Client: How does a nanobody hold on to a site built mostly from loops, where greasy side chains sit among polar groups and exposed backbone? The target is thioredoxin 1 from Pseudomonadota.

Target sequence: MAEIISLGTDNFSRVVNHGLDEAVIYFFASWCRPCRTMRPVFDELVLRGLPSGVSFGIVDIGQAPTIAQTYGIRSVPSVGIFRQGKLLAVVPGEVSIDEVLSRVQRALGPQFL

Starting nanobody: QVQLVESGGGLVQAGGSLRLSCAASGFTSSIVMMHWYRQAPGKEREWVAAIDVVEDSTHYADSVKGRFTISRDNAKNTVYLQMNSLKPEDTAVYYCNVWNLVTPTEFEPYWGQGTQVTVSS

In silico complex, binder last:
């Protein structure tokens, strides 16, 4: 089963910038009611998994505001698509799993769908 | 016009205490997060503490846990940082930062101009 990595200021750089090739990261906040609706969509994506060992993470931007600042995150919920520490795309808002998968394919290449 | 004004900085001996204030004004929609950051000379700005205005929860960097307390005044859009057991490595300019929720999903961060804290040994 794919696991979700809990990311914060103390581990984001080590894990995402130096540890992972590709990552799909869910950005949320406790004050964000639409995040409750989007979280099951992200969980379904994680359960489904992606080929080539794409990793999944979550960031509570209220607990890790410097991460939001660094990557220009101005809305939650958002799904960020990373390769080798570089943010390639952000999928903002409440979206379907099909929309997330389409954006992953666009950002990482067709072999990831 | 949105403004954040920090105050309460100064010179204090190691082991002493200071209380910082940040008064937020001019916001027409909800402030959802209030933060303190600091920047020491020659270092990157680092996060110190946060208060989630909606959940009423507080969070701290490991370096300040047990010594600093963030709080707010519900009526005034004012956030405080009570700093106890101060050390020379706490010397920095302290910045207030707030996040203002402009739609149900979008927020904008705002920064104050900072207040100097100097801790002498």
């Amino acid at each position: 089963m794919a696991e979700i990595i809990s990311l914060g200021t103390d581990n984001f750089s080590r894990v995402v910038n130096h540890g992972l090739d590709e990552a799909v990261i869910y950005f949320f906040a406790s004050w964000c009611r639409p995040c409750r609706t989007m979280r099951p969509v992200f969980d379904e994506l994680v359960l489904r998994g992606l080929p080539s060992g794409v990793s999944f993470g979550i960031v509570d931007i209220g607990q890790a505001p410097t991460i939001a600042q660094t990557y220009g995150i101005r809305s939650v919920p958002s799904v960020g698509i990373f390769r080798q520490g570089k943010l390639l795309a952000v999928v903002p808002g409440e979206v379907s799993i099909d929309e997330v998968l389409s954006r992953v394919q666009r950002a990482l290449g067709p072999q990831f769908l | 016009q949105v403004q954040l004004v920090e105050s309460g900085g100064g010179l204090v001996q190691a082991g002493g205490s200071l209380r910082l204030s940040c008064a937020a004004s001019g916001f027409t929609s909800s402030i959802v997060m209030m933060h303190w950051y600091r920047q020491a000379p020659g270092k990157e700005r680092e996060w110190v503490a946060a208060i989630d205005v909606v959940e009423d929860s507080t969070h701290y960097a490991d370096s300040v846990k047990g010594r600093f307390t963030i709080s707010r005044d519900n009526a005034k859009n004012t956030v405080y940082l009570q700093m106890n057991s101060l050390k020379p490595e706490d010397t920095a300019v302290y910045y207030c930062n707030v996040w203002n929720l402009v739609t149900p999903t979008e927020f904008e961060p705002y920064w104050g101009q900072g207040t100097q804290v100097t801790v002498s040994s």

Consultant: It has to cover the nonpolar patches while satisfying the polar groups between them. Every structure and binding effect here is inferred by computation, not observed. Numbering runs sequentially along each chain, without an antibody scheme.

At the start, all three binder CDRs reach the target's Trp31, framework residues rest against its Pro65 and Thr66, and CDR3 runs along its Arg74 to Val76. Each candidate is built on and compared with the template, the best design so far.

Client: Would F107L hurt the binder's grip on the target?

Consultant: Yes, it is predicted to weaken binding. The binder's Phe107, in CDR3, lies against the target's Trp31, Ile61, Arg74 and Ser75, and makes a backbone hydrogen bond with Arg74. With leucine, the complex cannot be placed reliably. Leucine is hydrophobic too, but probably covers less of this patch than a flat ring does.

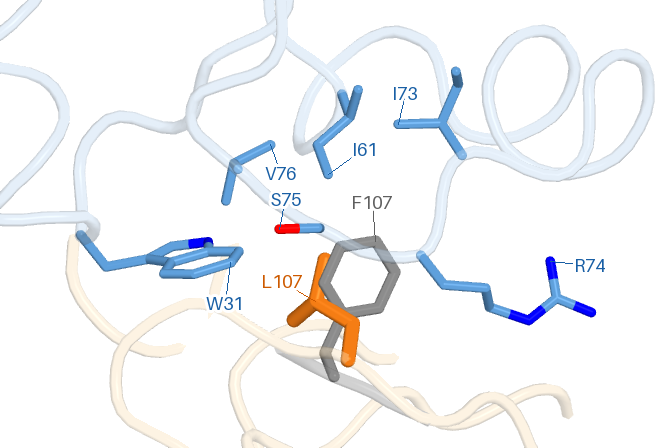
F107L near the target's Trp31, Ile61 and Ile73 to Val76, with the old side chain gray, the new one orange and the target's residues blue. Dashes in these pictures mark polar contacts in a single prediction; some don't hold up in repeat predictions, and the text doesn't count them.

Client: What's the likely effect of M33Q/T105Y?

Consultant: A large loss in binding is predicted. The binder's Met33, in CDR1, touches the target's Trp31 and Gly62. Its Thr105, in CDR3, meets the target's Pro34 and Val76, and pairs with the Val76 backbone. No dependable structure emerges for the candidate. Glutamine adds polarity and tyrosine adds bulk, but their effects cannot be separated.

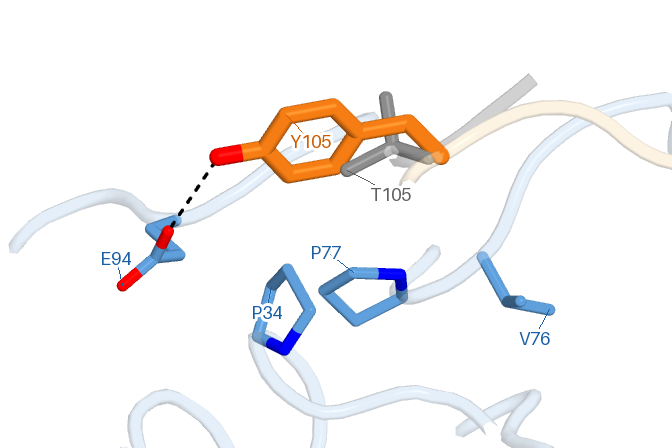
T105Y with the target's Pro34, Val76, Pro77 and Glu94.

Client: Is the binder worse than the template after E106D?

Consultant: Yes, it is expected to bind far worse. The binder's Glu106 rests on the target's Ser75, between the two CDR3 residues that bond to the target's backbone. Aspartate keeps the charge on a shorter chain, yet leaves the binding mode uncertain. Charge alone seems insufficient.

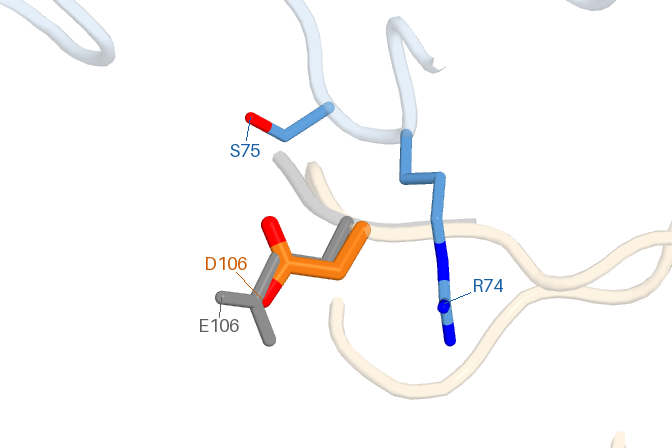
E106D beside the target's Arg74 and Ser75.

Client: Is the F107P variant a stronger binder?

Consultant: No, it is predicted to be much weaker, with no trustworthy fit. Proline removes the aromatic ring, restricts the backbone and has no amide hydrogen to donate. That could disrupt both the packing and the pairing with the target's Arg74.

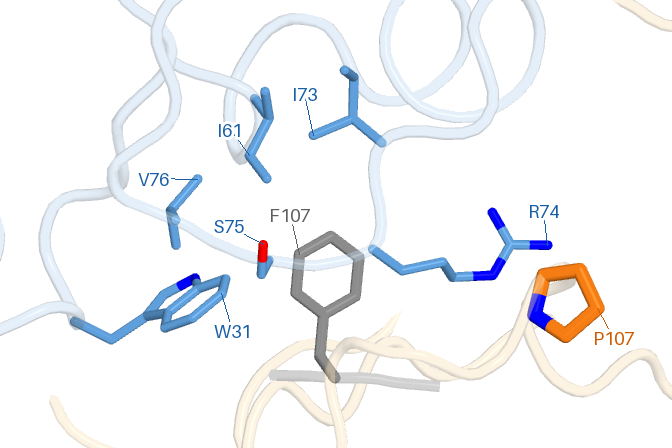
F107P laid onto the earlier design's pose, with the target's Trp31, Ile61 and Ile73 to Val76.

Client: With E106W, would you call the result stronger or weaker?

Consultant: Much weaker, by prediction. A bulky, neutral ring replaces the glutamate against the target's Ser75, and the binder finds no clear placement. Since aspartate also fares badly, glutamate's length and polarity may both matter, though that modest contact hardly explains such losses.

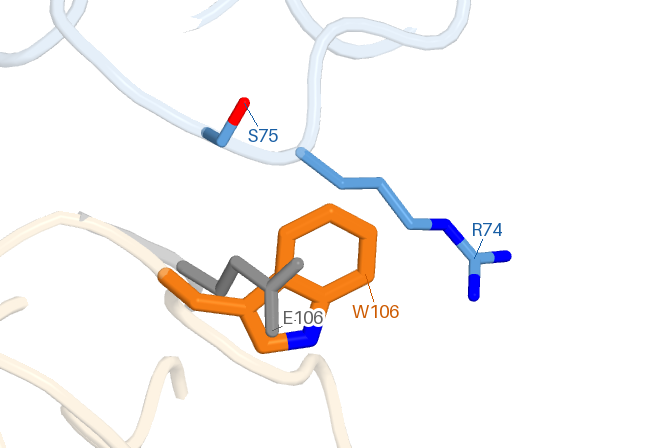
E106W next to the target's Arg74 and Ser75.

Client: Would T105L loosen the binder's hold?

Consultant: Yes, sharply, in the prediction, and the docking becomes unreliable. Threonine is compact and branches next to the backbone, which suits an extended chain pairing with the target's Val76. Leucine lacks its hydroxyl and reaches farther, perhaps crowding the target's Pro34.

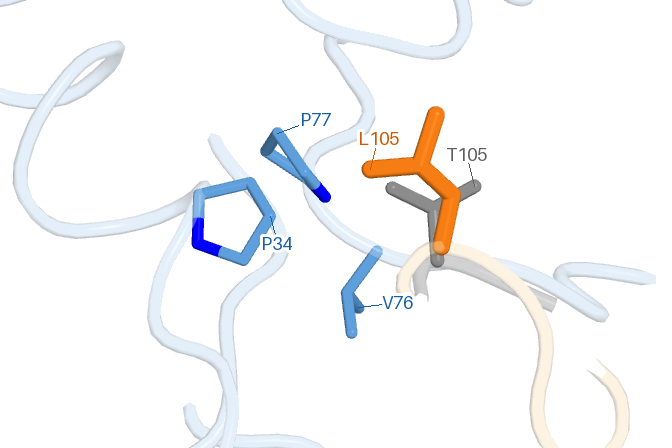
T105L with the target's Pro34, Val76 and Pro77.

Client: What should I expect from F107T?

Consultant: A large drop in predicted binding, with no settled arrangement of the two proteins. Threonine is small and partly polar, so it presumably leaves bare much of what phenylalanine covers on the target's Trp31 and Ile61.

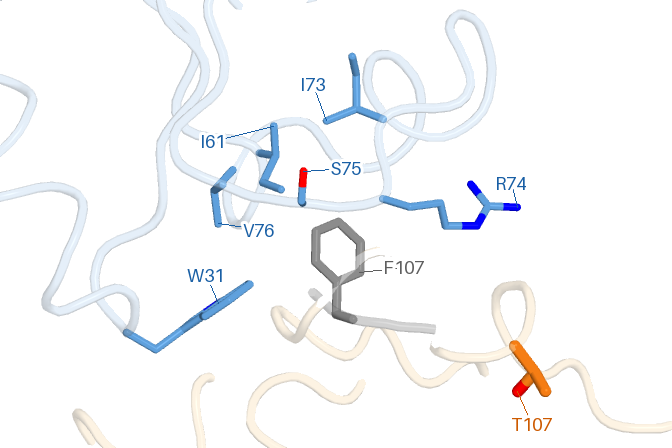
F107T laid onto the earlier design's pose, among the target's Trp31, Ile61 and Ile73 to Val76.

Client: Does M33S leave the binder worse than the template?

Consultant: Yes, computed binding is far worse, and the complex is poorly defined. Serine probably cannot span the target's Trp31 and Gly62 as methionine does. This single swap shows that the position is sensitive, though it doesn't tell us glutamine's share of the earlier loss.

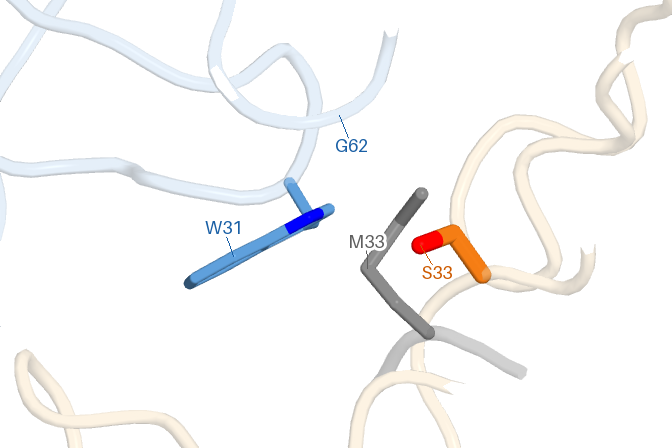
M33S near the target's Trp31 and Gly62.

Client: Does V32L make a stronger binder?

Consultant: No, a far weaker one is predicted. The binder's Val32, in CDR1, sits against the target's Trp31. Leucine is only one carbon larger, but yields no convincing complex. Space may be tight, or the loop may depend on valine's branching.

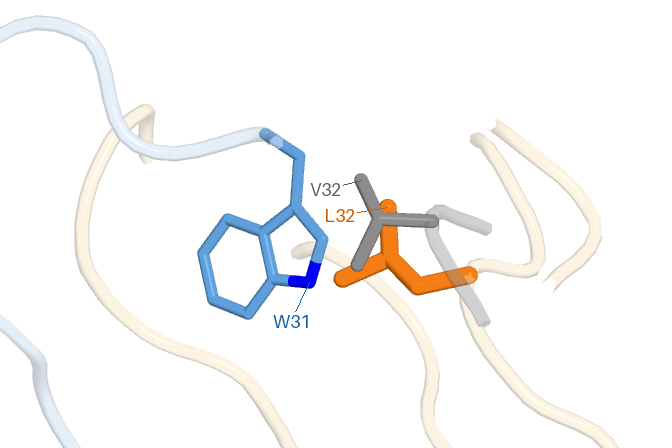
V32L beside the target's Trp31.

Client: And V32M, stronger or weaker?

Consultant: Much weaker, computationally, and again without a reliable placement. Methionine is flexible, yet apparently no substitute for valine against the target's Trp31. Both longer hydrophobic residues lose, which suggests that compact shape matters here.

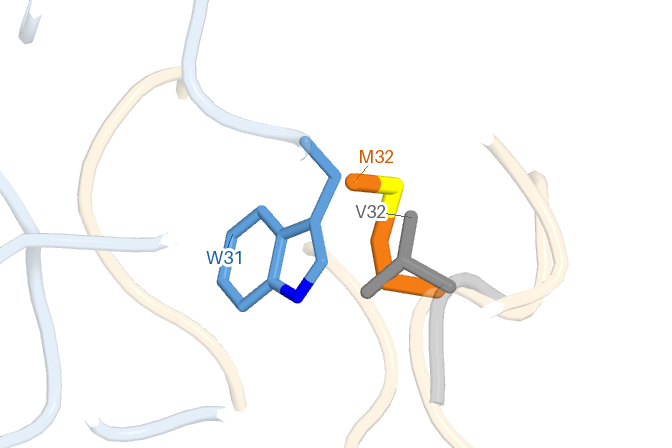
V32M laid onto the earlier design's pose, with the target's Trp31.

Client: Would F107I hurt the grip?

Consultant: Yes, modelled binding weakens, and the new contacts are uncertain. Like leucine, isoleucine costs less than proline or threonine. A sizeable hydrophobic group seems to replace part of what the ring offers the target's Trp31 and Ile61.

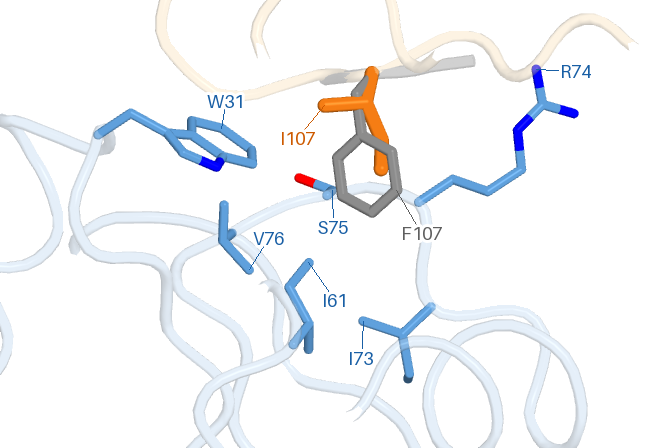
F107I with the target's Trp31, Ile61 and Ile73 to Val76.

Client: What's the likely effect of E55K?

Consultant: A gain in binding is expected, so this candidate becomes the template. The binder's residue 55, in CDR2, touches the target's Ser30 both before and after, so the contacts don't explain it. One possibility is that lysine eases the negative charge in a region that also holds the binder's Asp52 and the target's Asp60.

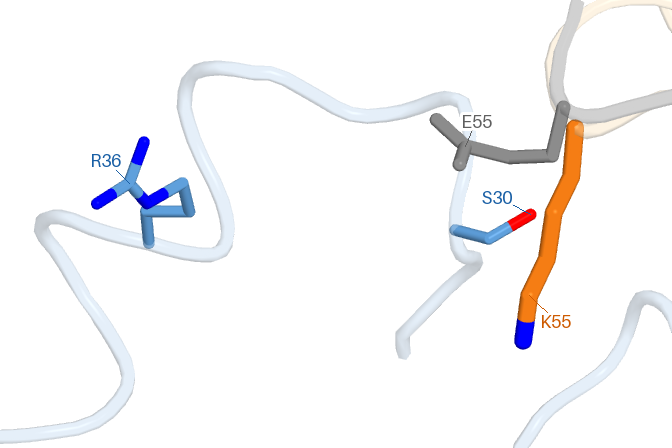
E55K with the target's Ser30 and Arg36.

Client: Is the binder worse than that template after P104L/T105S?

Consultant: Yes, it is predicted to bind worse. In CDR3, Pro104 only grazes the target's Pro34 and Val76, whereas leucine settles against Pro34. Ser105 keeps the backbone bond to Val76 but loses threonine's packing on both residues. The missing methyl group or the loss of proline's stiffness could be responsible.

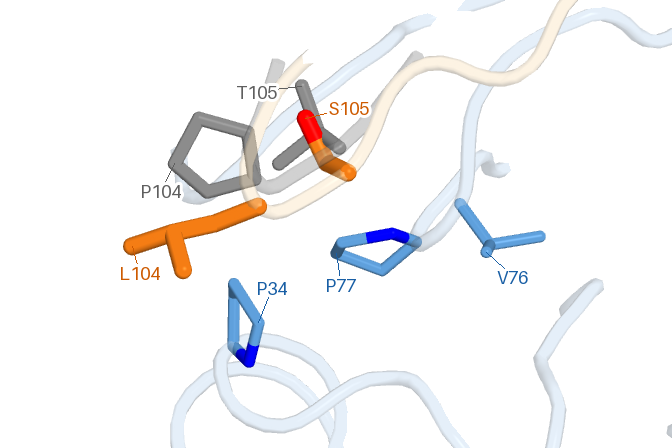
P104L/T105S near the target's Pro34, Val76 and Pro77.

Client: Is the H59M variant a stronger binder?

Consultant: Yes, it is predicted to be stronger, and the template now carries E55K/H59M. The binder's His59, in CDR2, touches the target's Gln63, while methionine reaches Gly62 as well. The binder's Met33 gains contact with the target's Pro65, and its Asp52 with Gly62. A flexible, nonpolar chain may allow closer seating, although Asp52 now lies near the like charge of the target's Asp60.

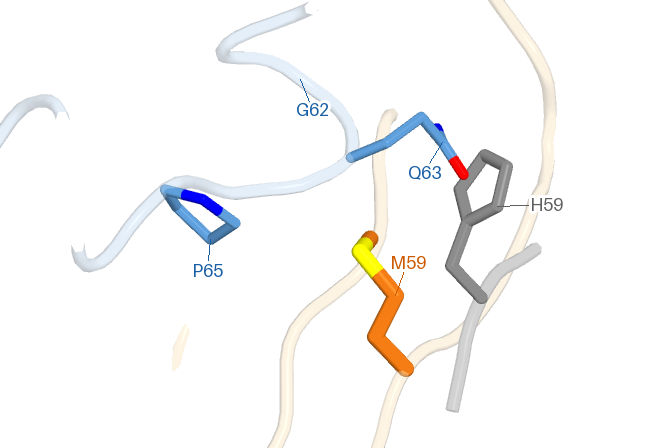
H59M with the target's Gly62, Gln63 and Pro65.

Client: If A50V were made, would the result be stronger or weaker?

Consultant: Far weaker, by prediction. The binder's Ala50, in CDR2, just brushes the target's Pro65, and valine just brushes Gly62 instead. Meanwhile the binder's Met33 loses Pro65, and its Asp52 loses both the Gly62 contact and a hydrogen bond to the target's Gln63. The added bulk seems to displace useful neighbours.

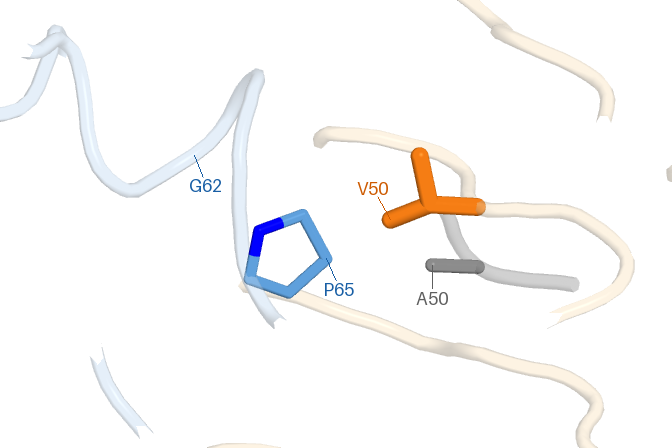
A50V near the target's Gly62 and Pro65.

Client: Would F107Q weaken the binder's hold?

Consultant: Yes, a large loss is expected, with no credible docking. In this template the binder's Phe107 also touches the target's Ile73. Glutamine has some length, but its polar amide probably suits the target's tryptophan and isoleucines poorly.

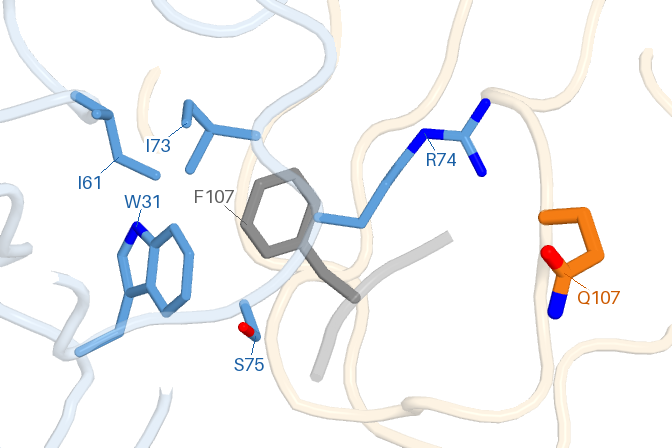
F107Q laid onto the earlier design's pose, with the target's Trp31, Ile61 and Ile73 to Ser75.

Client: What's the likely effect of D52N/K55E?

Consultant: Binding is predicted to improve, and both swaps are kept. Before, the binder's Asp52 hydrogen-bonds to the target's Ser30 and Gln63 while sitting near its Asp60, with which the binder's Lys55 forms a salt bridge. Afterwards, neutral Asn52 bonds to the target's Gly62 backbone, and Glu55 takes over the bonds to Ser30 and Gln63, though it too is near Asp60.

Elsewhere, the binder's Met59 trades the target's Gly62 for Pro65, and its Glu106 regains Ser75. Its Pro104 comes off Pro34, and its Phe107 off Trp31. Neither swap can be credited alone, but both predicted gains involving position 55 fit the idea that one acid is better tolerated than two across positions 52 and 55.

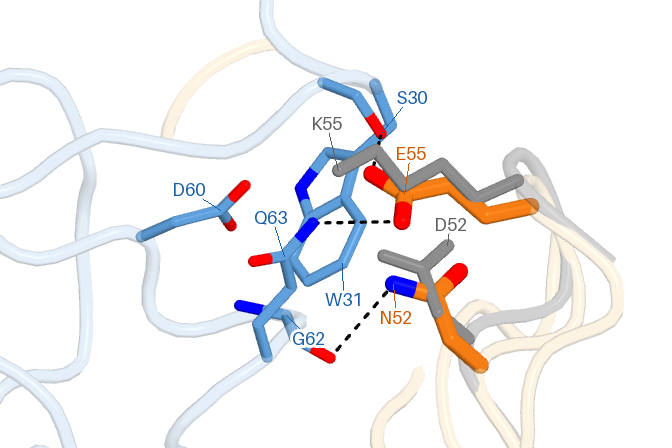
D52N/K55E with the target's Ser30, Trp31, Asp60, Gly62 and Gln63.

Client: Which design comes out best overall?

Consultant: That one. It is predicted to bind far better than the start, with a confidently modelled interface. Position 55 is back to glutamate, so the net change is D52N/H59M.

Final nanobody: QVQLVESGGGLVQAGGSLRLSCAASGFTSSIVMMHWYRQAPGKEREWVAAINVVEDSTMYADSVKGRFTISRDNAKNTVYLQMNSLKPEDTAVYYCNVWNLVTPTEFEPYWGQGTQVTVSS

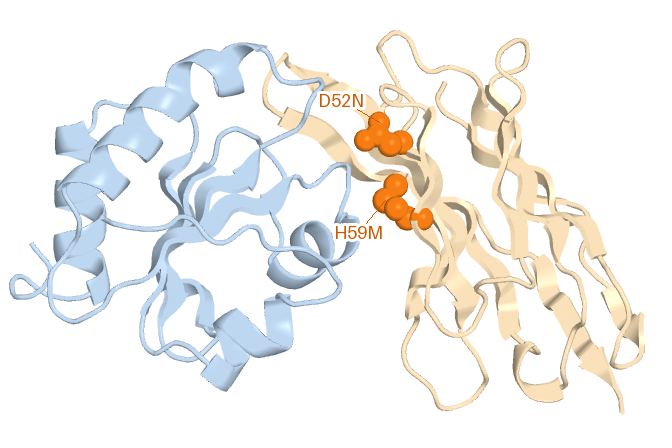
The whole final complex, with the target pale blue, the binder pale orange and the side chains that differ from the start as orange spheres.

Client: So what does this target want from a binder?

Consultant: The predictions favor nonpolar cover for the target's Trp31, from compact Val32 and longer Met33 on the binder. Val54, Trp99 and Leu101 also contribute contacts there, though they go untested. Along the target's Arg74 to Val76, the predictions favor Thr105, Glu106 and aromatic Phe107, with backbone pairing at 105 and 107. Around its Gly62 to Pro65, they favor small Ala50, flexible Met59, and neutral Asn52 together with hydrogen-bonding Glu55.

They argue against added bulk at binder positions 32, 50 and 105, a short polar residue at 33, aspartate or tryptophan at 106, and giving up the ring at 107. More tentatively, they disfavor acids at both 52 and 55, near the target's Asp60.